# A nanobody at the surface of the ribonuclease P protein

The target is the ribonuclease P protein component of Limosilactobacillus fermentum: MKKSYRIKKESDFQRVFETHNSVANHKFVIYQMQKPNQPHFRVGISVGKKVGNAVQRGWVKRRIRQTLLEVKPELKQDVDFLVIARKSAADLSMKEIKKNLVHALTLAHLFEEK

The starting nanobody, numbered sequentially along its chain: QVQLQESGGGLVQPGSSLRLSCAASGFIFEEYLMAWVRQAPGKGPEWVSSIIEEDGLEWYATSVKGRFSISRDNPSKTLYLQMNSLRPEDSAVYYCARDGPNYGRNSMEYRGQGTQVTVSS

Folding the sequences together gives this model.
Amino acid sequence: MKKSYRIKKESDFQRVFETHNSVANHKFVIYQMQKPNQPHFRVGISVGKKVGNAVQRGWVKRRIRQTLLEVKPELKQDVDFLVIARKSAADLSMKEIKKNLVHALTLAHLFEEK
Amino acid sequence: QVQLQESGGGLVQPGSSLRLSCAASGFIFEEYLMAWVRQAPGKGPEWVSSIIEEDGLEWYATSVKGRFSISRDNPSKTLYLQMNSLRPEDSAVYYCARDGPNYGRNSMEYRGQGTQVTVSS
């Protein structure tokens, strides 16, 4: 996913978190912030230390990015959002990460229709 | 029957410490993100801190970062806030809040009765 789609500044990450506009399932927490006039979405990804070591956290983060790339055409564009992986995401396969993340994004109403 | 009950507030001098507790019942505590929110007289609610996991994934408002520490104990279904180096501007009613599964709504809908913290010289 292109760097322009990533939240880079800590202050931008914090602003999204402080909206408290969130939903969760057992694997992921999604926070979001409306960004009128933004041409495309931006996403921040956080994977907690309890998910595993640096290699395992990196693996989970890459699978989240792959899922986001696959669903990118269907996502709302005028939003910043955070994807936070919970401890229970540590043992998920790629298929399970995609399933649970798409479910969390659906609960967050981040797909263009609904 | 979601219940959250805060305790541990009091009247203290600037620079003091307090530890707040929140007893939770009526839901699967470990599935939910938990938060502390405070409200001073004549002001709207202010988010203080949130925690997702027993050992990590915690966030703080800029005004309390470095002074406050949130924690939770899932077996006892208890949320904590350790408040150090208290200042008069920390005076407020502190509420614990459930922040989790929220099918498209702000997950901080549920909160307890609150506990008063007053910091004055």

Every structure and every effect on binding described here is a computational prediction, not a measurement.

## The CDR3 and CDR2 loops

Problem: What does glutamine in place of Asp99, in the binder's CDR3, do to the starting design?

Solution: Predicted binding is stronger, and this variant becomes the reference, the design on which further edits are made and judged. Asp99 only grazes target Tyr31, whereas glutamine hydrogen-bonds to target Ser22. A longer, neutral side chain probably reaches this partner more easily.

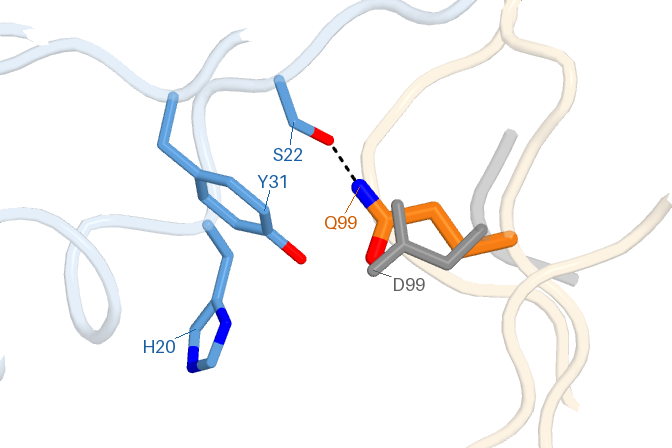
Glutamine (orange) in place of Asp99 (gray), with target His20, Ser22 and Tyr31 in blue. Only one of the repeated predictions is pictured each time, with dashes for its possible hydrogen bonds; some don't hold up in repeat predictions, and the text doesn't count them.

Problem: How does aspartate in place of Glu53, in CDR2, compare with the reference?

Solution: It is predicted to bind worse. Glu53 hydrogen-bonds to the backbone of target Lys87. Aspartate keeps the charge but may be too short to bridge that gap, although the variant cannot be placed reliably enough to tell.

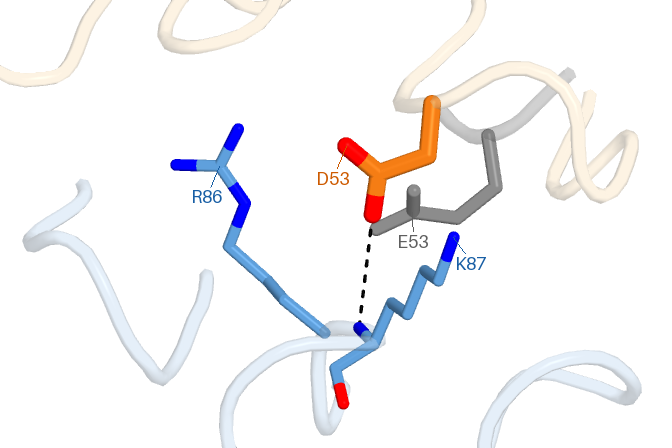
Aspartate in place of Glu53, with target Arg86 and Lys87.

Problem: What follows from tyrosine in place of Asn102, in CDR3?

Solution: The modelled interaction is about as strong as before, and the edit is not kept. Asparagine brushes target Ala24, while tyrosine rests against target His26. An added contact evidently need not bring a net gain.

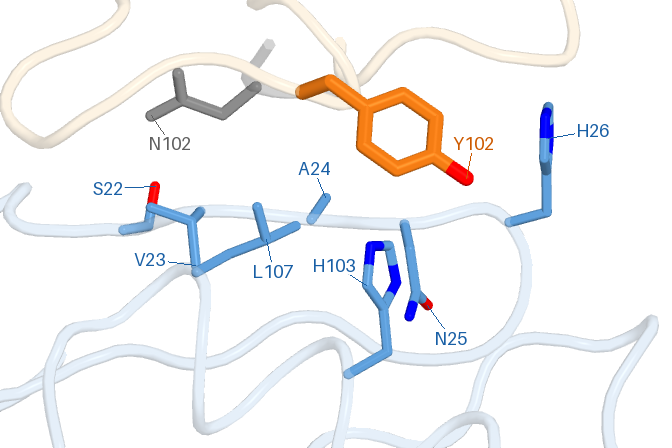
Tyrosine in place of Asn102, with target residues including Ala24 and His26.

Problem: How does CDR2 respond to threonine in place of Ile52?

Solution: Predicted binding is much weaker. Ile52 lies against target Ile84, a hydrophobic pairing that the smaller, more polar threonine would likely serve poorly. The variant's own position on the target is uncertain.

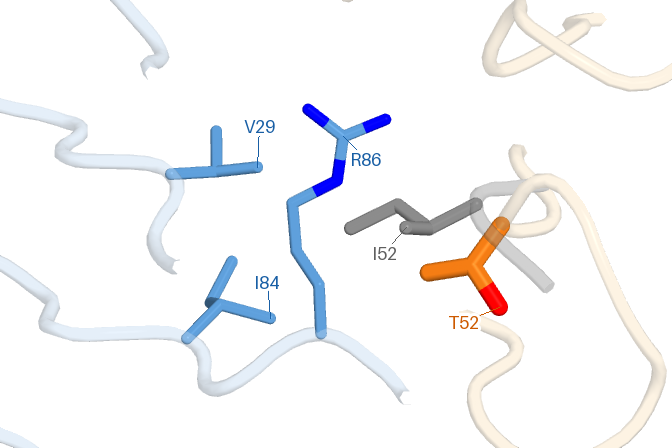
Threonine in place of Ile52, with target Val29, Ile84 and Arg86.

Problem: What if arginine in place of Ile52, in CDR2, accompanies serine in place of Pro101 and histidine in place of Tyr103, in CDR3?

Solution: The variant is far inferior by the score and yields no trustworthy arrangement. In the reference, Ile52 meets target Ile84, while Pro101 and Tyr103 skim target Ala24 and His26, respectively. A charge at a hydrophobic contact is a plausible cause, but the edits cannot be separated.

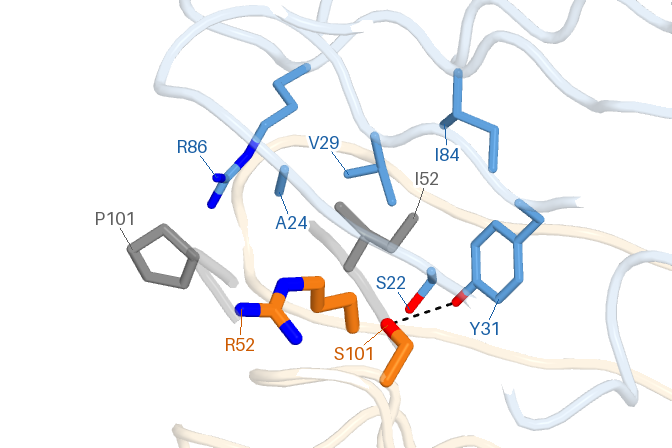
Arginine in place of Ile52 and serine in place of Pro101, with target Ala24, Val29 and Ile84.

Problem: What comes of serine in place of Gly56 and isoleucine in place of Trp59, in CDR2, plus threonine in place of Gly104, in CDR3?

Solution: The modelled interaction gets stronger, and all three edits enter the reference. Neither glycine has a steady partner, but Ser56 hydrogen-bonds to the backbone of target Lys49, and Thr104 lightly touches target Ser22 and Val23. Position 59 stays against target Phe17 while trading Ile84 for Tyr31. Binder Tyr103 also gains contacts as Trp47 and Ser50 lose some. No single edit can be credited.

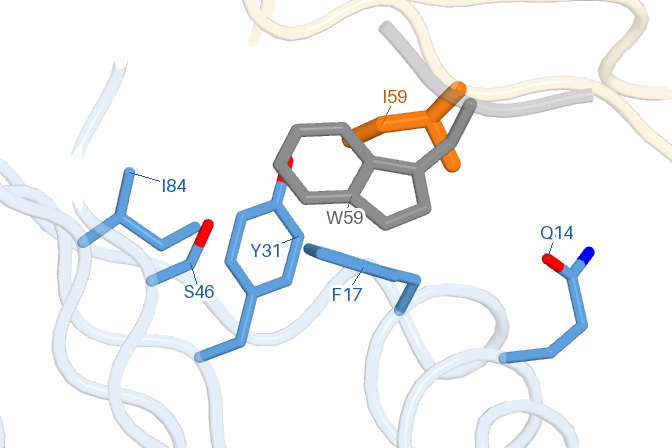
Isoleucine in place of Trp59, with target Phe17, Tyr31 and Ile84.

Problem: Where does asparagine in place of Gly100, in CDR3, leave the design?

Solution: It is predicted to bind far better and becomes the reference. Glycine makes no lasting contact. Asparagine nestles against target Ser22 and Val23 and hydrogen-bonds to both the backbone and side chain of that serine. A compact amide, able to donate and accept hydrogen bonds, seems well matched to this strand.

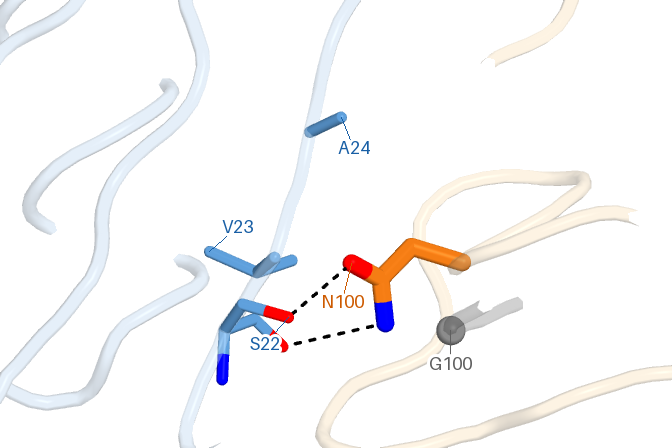
Asparagine in place of Gly100, with target Ser22, Val23 and Ala24.

Problem: How do alanine in place of Glu53 and asparagine in place of Asp55, in CDR2, combine with methionine in place of Tyr103, in CDR3?

Solution: Predicted binding becomes far weaker. The CDR2 positions lose their hydrogen bonds to target Lys87 and Lys49 and merely graze Lys50. Tyr103 lies against target Asn25, His26, His103 and Leu107, whereas methionine only skims target Ser22 to Ala24. Losses in either loop could be responsible.

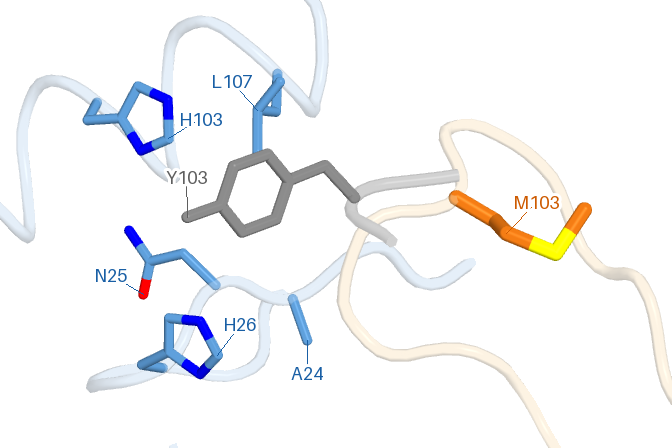
Methionine in place of Tyr103, with target Asn25, His26, His103 and Leu107.

## The base of CDR2, CDR1 and their CDR3 neighbours

Problem: What is the effect of leucine in place of Ser50, at the start of CDR2?

Solution: The variant is far inferior by the score. Both residues make only glancing contact with target Tyr31, so the local contacts do not explain this. Binder Leu33, Ile52 and Glu53 lose some packing, suggesting that the added bulk disturbs its neighbours.

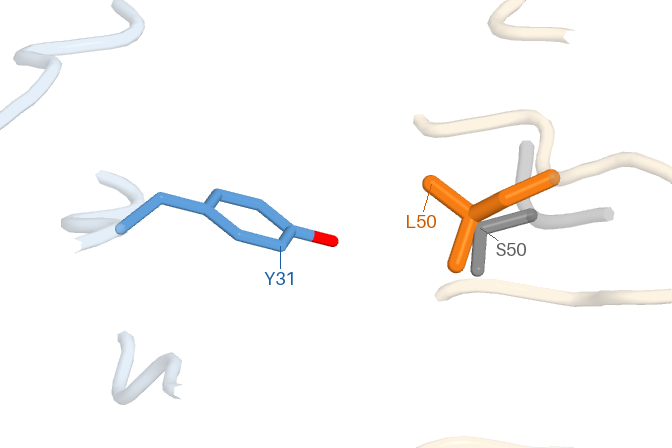
Leucine in place of Ser50, with target Tyr31.

Problem: How does tyrosine in place of Asn100 fare in CDR3?

Solution: The modelled interaction gets much weaker. The hydrogen bonds to target Ser22 and the packing against Val23 give way to a faint touch on Ser22. The large ring probably cannot fit where the amide does.

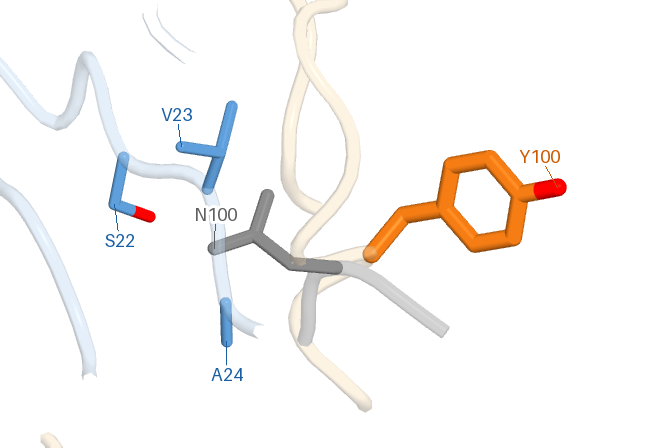
Tyrosine in place of Asn100, with target Ser22, Val23 and Ala24.

Problem: Suppose CDR1 takes phenylalanine in place of Leu33, while CDR3 takes serine in place of Asn100 and leucine in place of Asn106. What happens?

Solution: This variant is predicted to bind far worse. Phenylalanine retains leucine's target partners, Ala24, Val29 and Arg86, but the hydrogen bonds that the asparagines make with target Asn21 and Ser22 disappear. That points toward CDR3 without clearing phenylalanine.

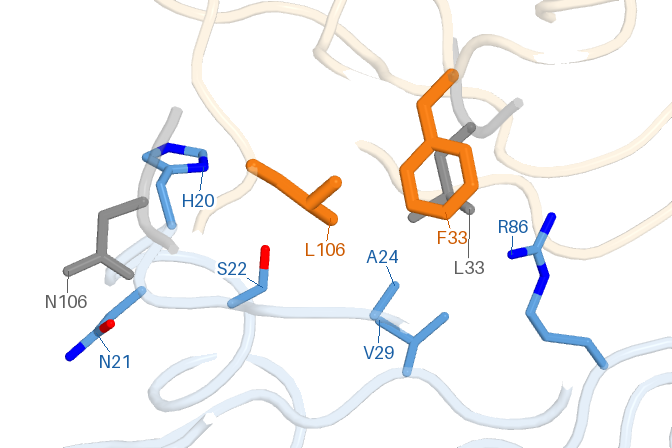
Phenylalanine in place of Leu33 and leucine in place of Asn106, with target Asn21, Ser22, Val29 and Arg86.

Problem: What about glutamate in place of Leu33, in CDR1?

Solution: Predicted binding is much weaker. Glutamate gains a hydrogen bond to target Tyr31 but gives up the packing against target Ala24, Val29 and Arg86. That bond probably cannot repay the cost of putting a charge among nonpolar groups.

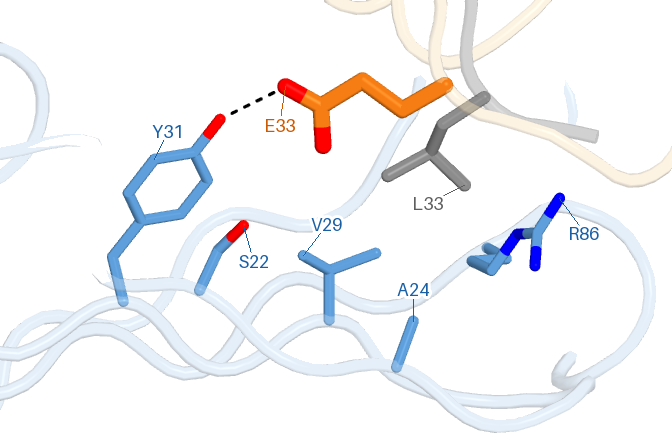
Glutamate in place of Leu33, with target Ala24, Val29, Tyr31 and Arg86.

## Polar side chains of CDR3 and CDR2

Problem: How does the binder respond to glutamate in place of Asn106, in CDR3?

Solution: By the score, it is far inferior. Asn106 hydrogen-bonds to target Asn21 and grips the backbone of target Ser22 through both its side chain and its own backbone. Glutamate finds no stable partner, perhaps because its side chain is longer and cannot donate a hydrogen bond.

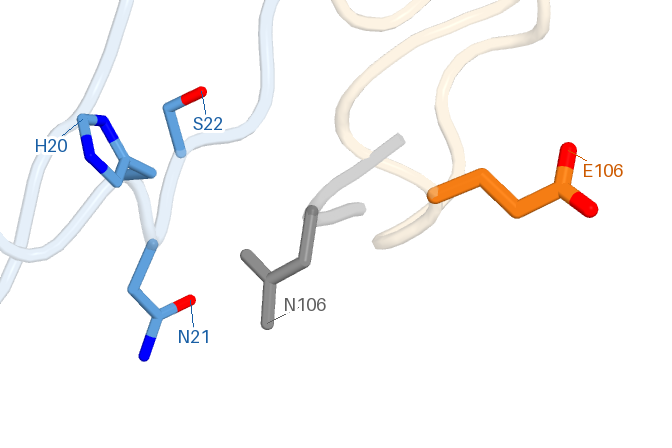
Glutamate in place of Asn106, with target His20, Asn21 and Ser22.

Problem: What results from serine in place of Asp55, in CDR2?

Solution: Predicted binding is essentially unchanged, and the reference keeps aspartate. Asp55 bonds to target Lys49 through its own backbone, while serine just brushes target Lys50. Neither that bond nor the negative charge appears essential.

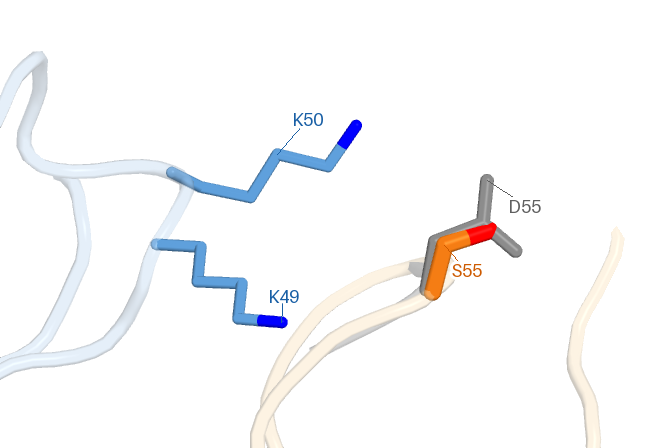
Serine in place of Asp55, with target Lys49 and Lys50.

Problem: Where does tyrosine in place of Gln99, in CDR3, stand against the reference?

Solution: It is predicted to bind worse. In the reference, Gln99 hydrogen-bonds to target Ser22 and Tyr31. Tyrosine instead bonds to target His20 and leans on His20 and Tyr31, while binder Leu33 and Ile52 lose contacts. The ring may fit only at its neighbours' expense.

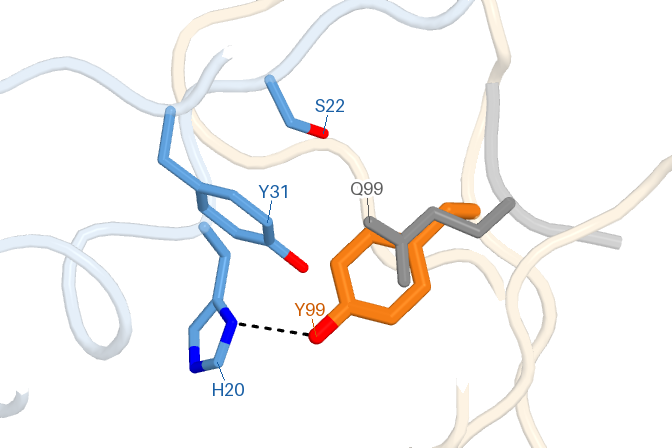
Tyrosine in place of Gln99, with target His20, Ser22 and Tyr31.

Problem: What does serine in place of Asn100 do as the only edit?

Solution: The modelled interaction gets far weaker. Serine sustains none of this CDR3 position's contacts with target Ser22 and Val23. Taken with glycine and tyrosine, this suggests that the site calls for the amide's reach and shape, beyond polarity alone.

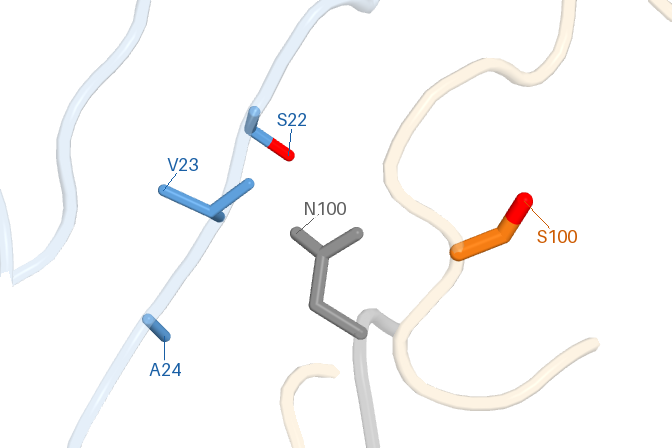
Serine in place of Asn100, with target Ser22, Val23 and Ala24.

Problem: How does CDR3 handle leucine in place of Asn106 on its own?

Solution: Predicted binding is much weaker. Leucine is close to asparagine in size, but its side chain cannot form hydrogen bonds, and the hold on target Asn21 and Ser22 vanishes. As with glutamate, the missing amide is the likely reason.

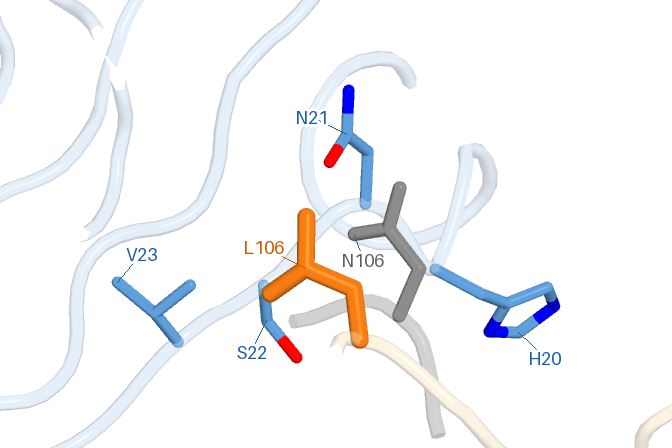
Leucine in place of Asn106, with target His20 through Val23.

Problem: What changes with methionine in place of Arg105, in CDR3?

Solution: The variant is inferior by the score. Methionine still lies against target Val23 and Ala108, but lacks arginine's contacts with target Leu107 and His109, including the hydrogen bond to the histidine. Arginine's polar tip seems to add something that a nonpolar chain cannot.

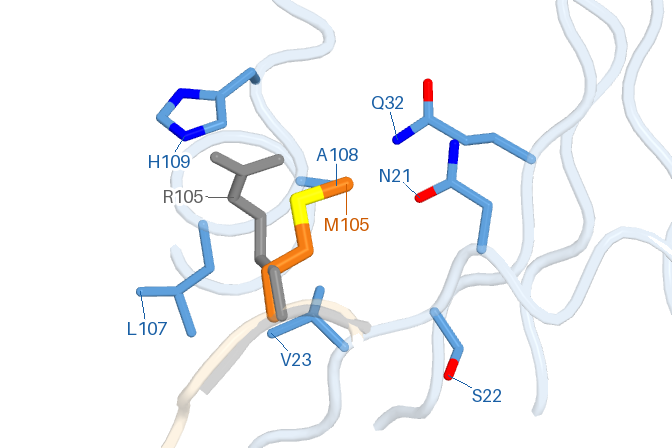
Methionine in place of Arg105, with target Val23, Leu107, Ala108 and His109.

Problem: What happens with tryptophan in place of Gln99, in CDR3?

Solution: It is predicted to bind far worse. Tryptophan spreads over target Ser22, Val23 and Ala24, but glutamine's hydrogen bonds are gone, as are those from binder Asn100 to target Ser22. The bulky ring probably crowds that asparagine out.

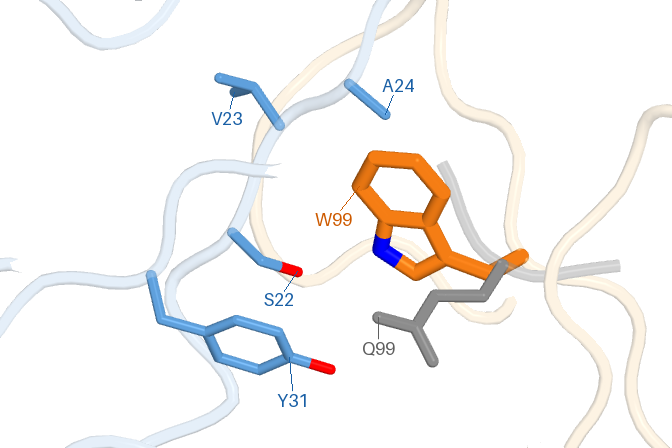
Tryptophan in place of Gln99, with target Ser22, Val23, Ala24 and Tyr31.

## The whole interface

The best design overall carries serine in place of Gly56, isoleucine in place of Trp59, glutamine in place of Asp99, asparagine in place of Gly100 and threonine in place of Gly104. It is predicted to bind far better than the start, and its interface is modelled with confidence.

Its sequence: QVQLQESGGGLVQPGSSLRLSCAASGFIFEEYLMAWVRQAPGKGPEWVSSIIEEDSLEIYATSVKGRFSISRDNPSKTLYLQMNSLRPEDSAVYYCARQNPNYTRNSMEYRGQGTQVTVSS

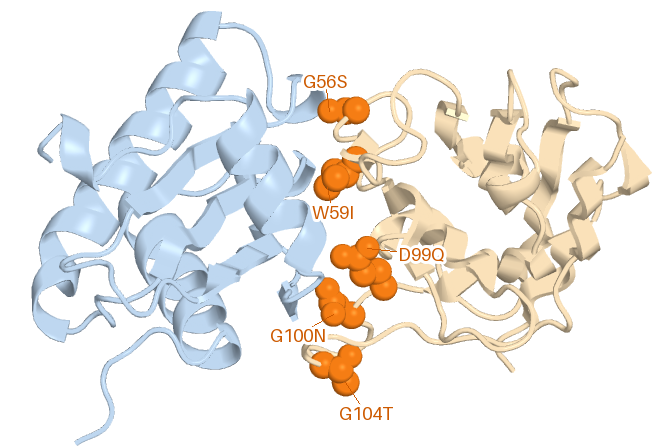
The final complex, with the target pale blue, the binder pale orange and side chains that differ from the start as orange spheres.

The predictions favor amides around target Asn21, Ser22 and Tyr31: glutamine at binder position 99 and asparagine at 100 and 106. Nearby, they favor Arg105 reaching target His109. Tyr103 covers target His26 and Leu107, though its contribution is never isolated.

They also favor hydrophobic Leu33 and Ile52 against the target's Ala24, Val29 and Ile84 patch, a small residue at binder position 50, and glutamate's reach at 53. Binder Ser56, Ile59 and Thr104 are supported only as a group, while positions 55 and 102 show some tolerance.

For predicted binding, the things to avoid are aromatic bulk at binder positions 99 and 100, leucine at 50, polar or charged groups at 33 and 52, and the loss of either asparagine beside target Ser22.